Substitutions in a nanobody designed against Cmr5

The target was Cmr5, a CRISPR type III-B/RAMP module-associated protein from Thermoanaerobacteraceae.

Target sequence: MSDRESIKTTANDRAKFAYECVKKVCENQDEEFRKNYKSYSKKLMAMIKINGFGATLAFMKGSFQKKGGKAYKELYNNIDTWLKLRSCPVSSFYNNAEGRDMVEKVLSLESDSYRVITKEVMEFINWIRRFAEGMIMDD

Starting nanobody (VHH), numbered sequentially along the chain: EVQLVESGGGLVQPGGSLTLSCAASGFTSSNYDRAWYRQAPGKKRELVAYILPDGGSYYMKSVKGRFTISRDNAKNSVYLQMNSLRAEDTAVYYCAAVSPDILKRYWGQGTLVTVSS

Folding the sequences together gives this model.
């Protein structure tokens, strides 16, 4: 594998995993779940910018048991899984963070690690909302 | 005004091939995602293939290995090469363009593909 392919693989892997996440949502028969996932994926960027990544995660987790909570749980799990994958550029920082759950891990991070992980999550969410717009039908 | 126009549909026998084309006008689509969907009678419209500006492409399971999506940014066009066609591929095929900046999807009018003896 060439050095150029190796460098490009990380960007392709982010998009590829985001595609698989949205494809799984498209295969879910619950129309309300699909619509909420699409809608919430578009709002996450603003929520992170306004409230910060850690506060956004706490909000999502607090919403799991409420109406629409299944879609927040899916998005939360998509982010957690991406951050754990070896193909994710920040996975070493994330996997070594203290805590059992993503929100605990993120709140335990030093400023530099927190900033780098937040930036990576925003890149990943941008692919999620792009694929959600293209793939999830508004029936 | 954004317009997408499909062409290349028709009647073809099982095992045959067709190439669908979709030209975009009213905008430069080179930064857009492009896609093909299809809608069989009595069924919901479904994604067939999706292609990114850099050529990265994704397919529904049932068409992978048989269909190829491609794009020509200079002609503002996207294509779907359909090989080894089956009766269940019979549908109206729609092209789409997705703006990554405003997250809006645009549709063409559709072209009918019928796979029948």
């Amino acid at each position: 594998m060439s050095d150029r392919e190796s460098i490009k693989t990380t960007a392709n892997d982010r998009a590829k995993f985001a595609y698989e996440c949205v494809k799984k949502v498209c295969e879910n028969q619950d129309e309300e779940f699909r619509k909420n996932y699409k809608s919430y994926s578009k709002k996450l960027m603003a929520m992170i910018k306004i409230n910060g990544f850690g506060a956004t995660l706490a909000f999502m987790k607090g919403s799991f048991q409420k109406k629409g909570g299944k879609a927040y749980k899916e998005l939360y799990n998509n982010i957690d899984t991406w951050l754990k994958l070896r193909s994710c550029p920040v996975s070493s920082f994330y996997n070594n963070a203290e805590g059992r759950d993503m929100v605990e891990k993120v709140l335990s991070l030093e400023s530099d690690s927190y900033r780098v992980i937040t930036k990576e999550v925003m890149e990943f969410i941008n692919w999620i909302r792009r694929f959600a717009e293209g793939m999830i039908m508004d029936d | 005004e954004v317009q997408l126009v499909e062409s290349g549909g028709g009647l073809v026998q099982p095992g045959g091939s067709l190439t669908l084309s979709c030209a975009a006008s009213g905008f430069t689509s080179s930064n857009y995602d492009r896609a093909w969907y299809r809608q069989a009678p009595g069924k919901k419209r479904e994604l067939v293939a999706y292609i990114l500006p850099d050529g990265g492409s994704y397919y529904m399971k049932s068409v992978k290995g048989r269909f190829t999506i491609s794009r020509d940014n200079a002609k503002n066009s996207v294509y779907l090469q359909m090989n080894s066609l089956r009766a269940e591929d019979t549908a109206v095929y729609y092209c789409a363009a997705v703006s990554p900046d405003i997250l809006k999807r645009y549709w063409g009018q559709g072209t009918l593909v019928t796979v029948s003896s």

Every structure and binding outcome described here was computed, not measured.

1. The first round made G56T in CDR2 of the starting nanobody, which had no reliable pose from which to read the glycine's contacts. Set against the start, the variant was far superior in predicted binding, and it became the parent, the best design so far and the base for further substitutions. T56 made no consistent contact with the target, so contacts do not explain the gain. Threonine restricts the backbone more than glycine does and may have steadied the loop.

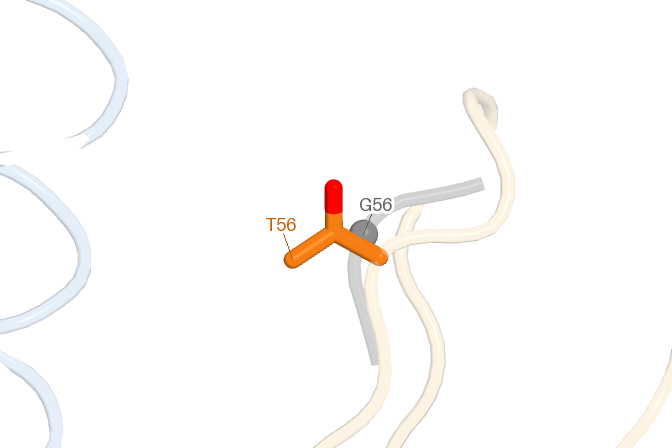
G56T, with no target residue near enough to draw; close-ups show the old side chain in gray, the new one in orange and target residues in blue. Dashes in these pictures mark polar contacts in a single prediction; a bond that most other predictions lack is treated as absent in the text.

2. P100R replaced a CDR3 proline that rested against target R130. The variant was predicted to bind less tightly than the parent and was dropped. The nanobody adopted a different pose, with R100 against target F59, G62, S63 and K66, hydrogen-bonding to S63 and the backbones of F59 and G62. These bonds apparently did not make up for leaving the earlier arrangement, and the like charge of K66 may have added a penalty.

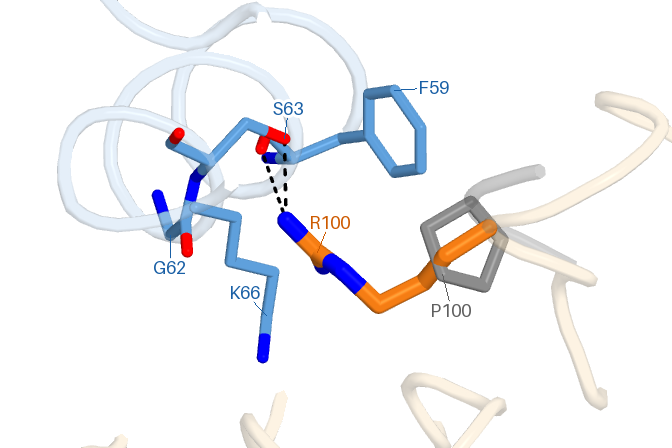
P100R with target F59, G62, S63 and K66, the old binder laid onto the new pose.

3. Y58D changed a CDR2 tyrosine that packed against target K16, Y19 and F131. Compared with the parent, it produced far looser predicted binding and was not kept. The variant could not be placed with confidence. Aspartate might seem a good partner for a lysine, but it probably could not replace a broad ring lying against two aromatic side chains.

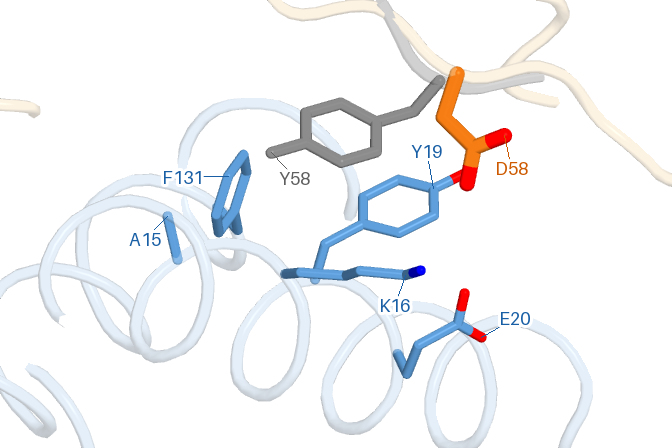
Y58D laid onto the parent's pose, near target K16, Y19, E20 and F131.

4. Y50Q altered another CDR2 tyrosine, which touched target F131, G134 and M135. Once it was made, the nanobody was expected to grip far more loosely, so the parent stayed. No dependable pose emerged. A helical glycine such as G134 leaves a shallow surface that a flat ring can cover, and flexible, polar glutamine likely covered it poorly.

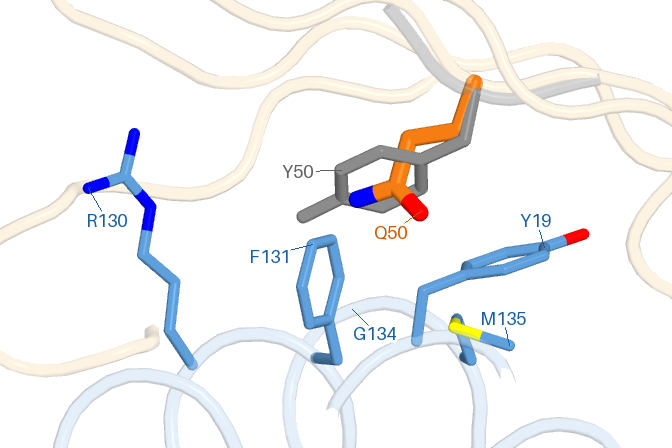
Y50Q laid onto the parent's pose, near target Y19, F131, G134 and M135.

5. V98N exchanged the CDR3 valine that sat against target G134. It was expected to weaken the complex greatly and was discarded. The variant had no trustworthy pose. Asparagine is close to valine in size, so polarity was the likelier problem: burying an amide is costly unless it finds hydrogen-bond partners.

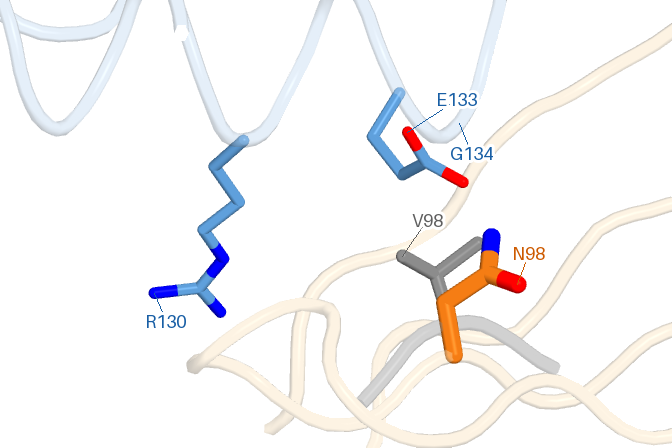
V98N with target R130, E133 and G134.

6. P100Y returned to the CDR3 proline beside target R130. With tyrosine engineered in, the nanobody was modelled as an essentially unchanged partner, and the parent was retained. Y100 packed against R130 as proline had. The position evidently had room for a ring, but the extra bulk found no additional partner.

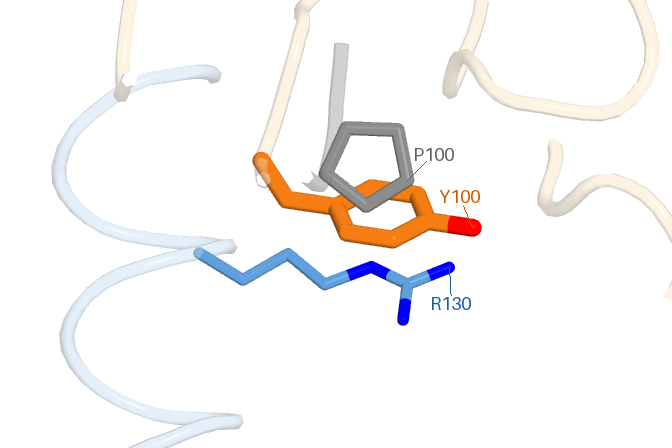
P100Y with target R130.

7. Y50P put proline in place of the tyrosine covering target F131, G134 and M135. Set against the parent, the variant was far inferior in predicted binding and was left behind. It had no well-defined pose. Besides removing the aromatic surface, proline removed a backbone hydrogen-bond donor and may have distorted the start of CDR2.

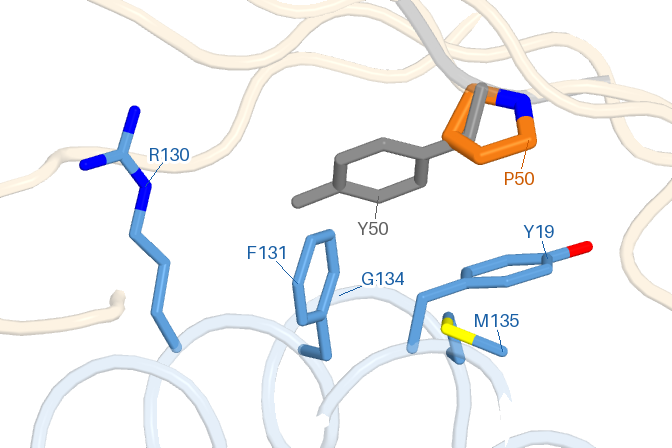
Y50P overlaid on the parent's pose, with target Y19, F131, G134 and M135.

8. L103I swapped a CDR3 leucine touching target K42, R129, R130 and E133 for its isomer. The variant was predicted to bind more tightly and became the parent. I103 touched the same four residues, while binder R105 gained packing against target E133 and binder V98 lost its contact with target G134. Branching closer to the backbone may have nudged CDR3 into a better overall fit.

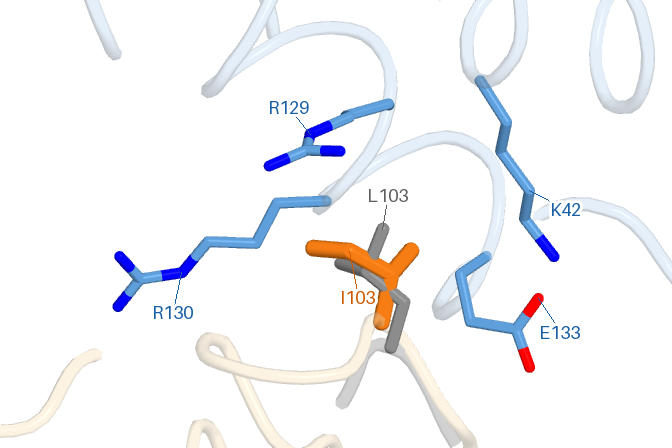
L103I with target K42, R129, R130 and E133.

9. Y50L placed leucine where the CDR2 tyrosine met target F131, G134 and M135. Compared with the parent, it gave far looser computed binding and was set aside. No convincing pose was found. Since leucine is nonpolar, hydrophobicity alone seemed insufficient here. Tyrosine's flat shape and reach, missing from all three replacements, probably mattered.

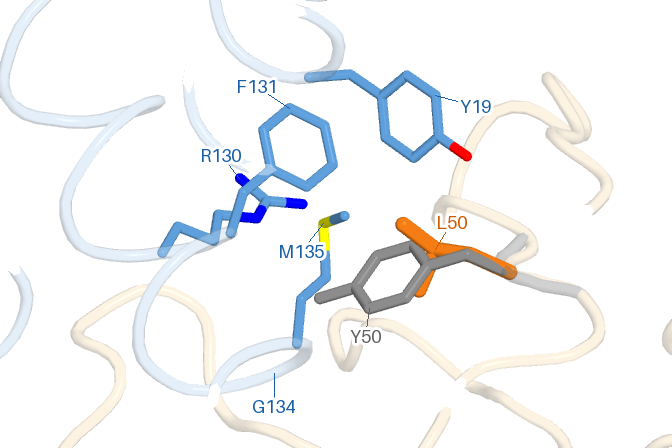
Y50L overlaid on the parent's pose, with target Y19, F131, G134 and M135.

10. Y58E replaced the CDR2 tyrosine that now lay against target Y19 and F131. Once glutamate was in place, the predicted grip was far looser, and the parent stood. The pose was again uncertain. A longer acid did not rescue what aspartate had lost, which suggested that this aromatic patch suited a ring better than a carboxylate.

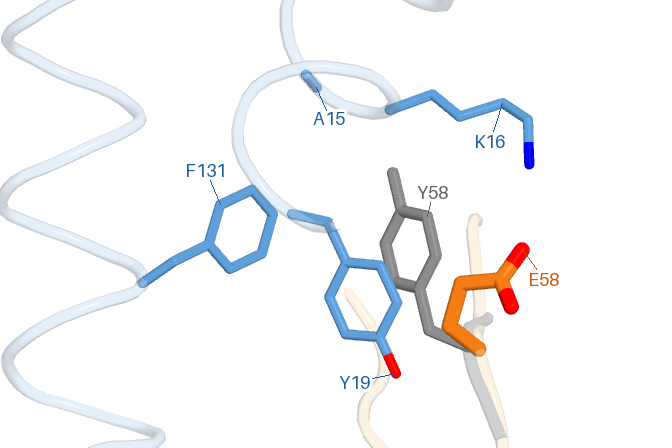
Y58E laid onto the parent's pose, near target A15, K16, Y19 and F131.

11. D33P changed the CDR1 aspartate that packed against target R130 and formed a salt bridge with it. The substitution was expected to weaken the complex severely and was not adopted. The nanobody could no longer be positioned reliably. Losing the charge pair was a plausible cause, although proline could also have strained the backbone.

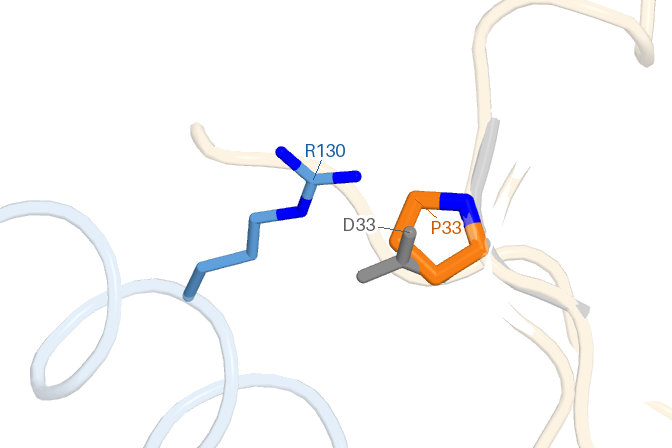
D33P laid onto the parent's pose, beside target R130.

12. P100A put alanine in place of the CDR3 proline touching target R130. With this substitution, the nanobody was modelled as a tighter partner, and it became the parent. A100 kept the same contact, so the contacts offer no explanation. Alanine may have relaxed the loop while staying compact. Removing proline could hardly be the whole story, because arginine and tyrosine had not helped an earlier parent.

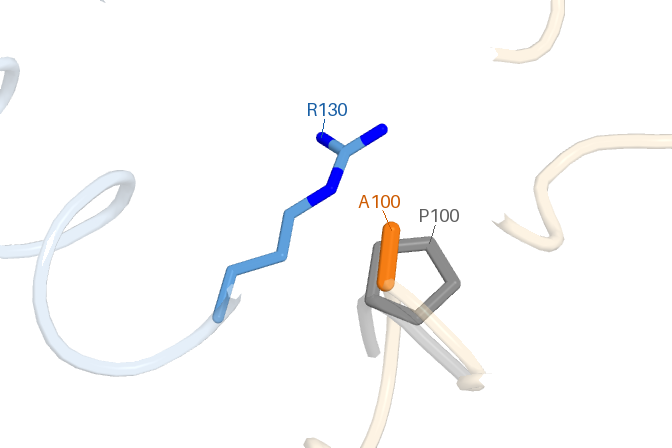
P100A with target R130.

13. Y59R altered a CDR2 tyrosine that only grazed target Y19. Set against the parent, the variant was about equal in predicted binding and was not carried forward. R59 also just brushed Y19, and binder D33 lost its packing against target R130, though not its salt bridge. Unlike its neighbor at 58, binder position 59 appeared peripheral.

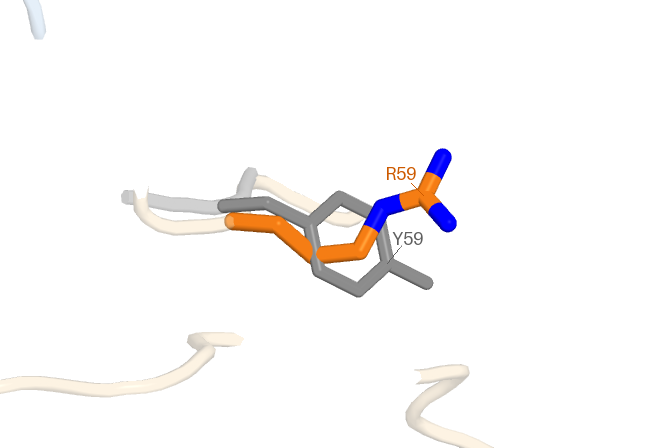
Y59R, with no target residue close enough to draw.

14. R105K changed a CDR3 arginine that packed against target E133 and G134, near the like charge of target K38. It hydrogen-bonded to the backbones of target E133, G134 and I136, and its own backbone bonded to E133. The variant was predicted to bind about as tightly as the parent, so arginine stayed. K105 lost the hydrogen bonds to G134 and I136 but kept everything else, suggesting that those two bonds added little on balance.

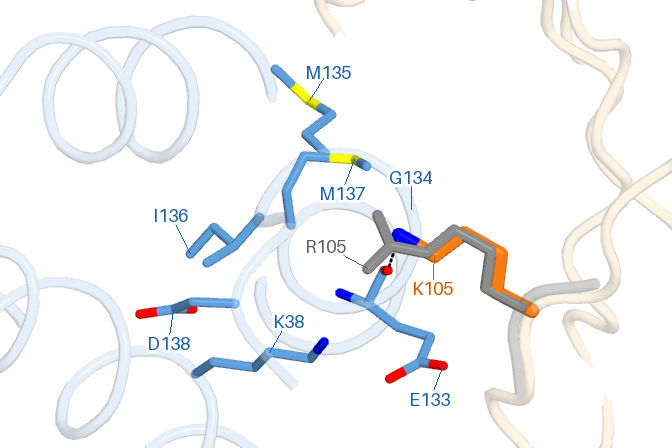
R105K with target K38, E133, G134 and I136.

15. D33Y replaced the CDR1 aspartate paired with target R130. Compared with the parent, it produced far looser predicted binding and was dropped. The variant had no settled pose. Tyrosine lacks proline's backbone restrictions, so the lost salt bridge was the simplest explanation for both results at this position, though crowding may have contributed here.

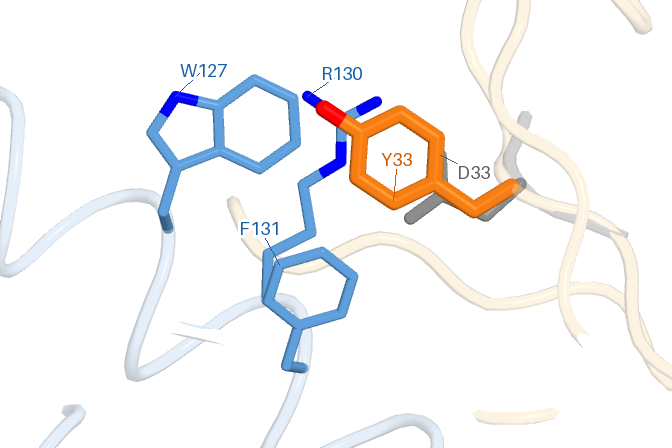
D33Y overlaid on the parent's pose, with target W127, R130 and F131.

16. Y58W enlarged the CDR2 ring lying against target Y19 and F131. Once it was made, the nanobody was expected to grip more tightly, and the substitution was kept. W58 retained both contacts and reached target K16, while binder Y50 gained a contact with target Y19. The broader indole probably filled this patch more completely, supplying the surface that both acids had lacked.

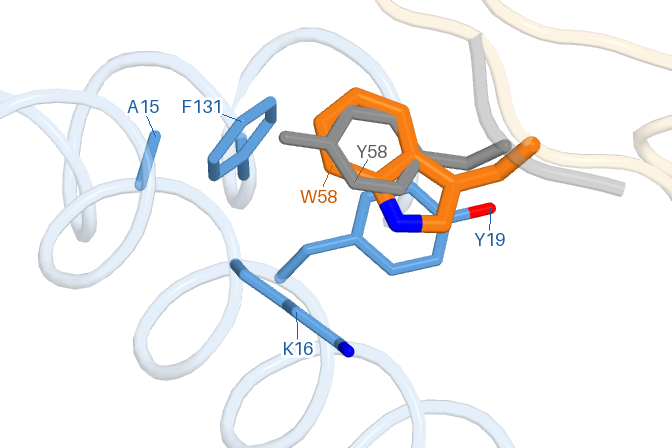
Y58W with target A15, K16, Y19 and F131.

The best design overall carried G56T, Y58W, P100A and L103I. It was predicted to bind far better than the start, with a confidently modelled interface.

Final sequence: EVQLVESGGGLVQPGGSLTLSCAASGFTSSNYDRAWYRQAPGKKRELVAYILPDGTSWYMKSVKGRFTISRDNAKNSVYLQMNSLRAEDTAVYYCAAVSADIIKRYWGQGTLVTVSS

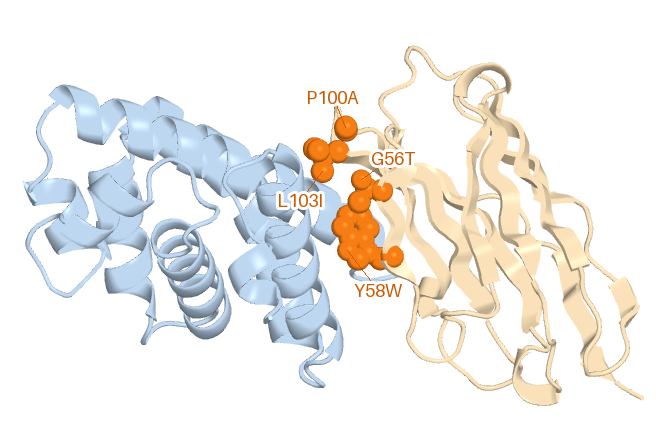
The whole final complex, with the target in pale blue, the binder in pale orange and side chains that differ from the start as orange spheres.

The predictions favor a binder that covers Cmr5's helical stretch from W127 to M135, together with nearby K16 and Y19. On the binder, they favor aromatic rings in CDR2, with tyrosine at 50 and tryptophan at 58, and aspartate at 33 to pair with target R130. In CDR3 they favor nonpolar valine at 98, compact alanine at 100 and isoleucine at 103, with either arginine or lysine at 105 against target E133. Threonine is strongly preferred to glycine at binder position 56, despite making no steady contact.

Other binder residues contributed to the final model but were never varied: L52 against target W127 and F131, L47 against target M135, and Y37, R45 and W107 around target M137. The binder changes that the predictions disfavor are an acid at 58, loss of the aromatic ring at 50, loss of the charge at 33, a polar amide at 98 and arginine at 100.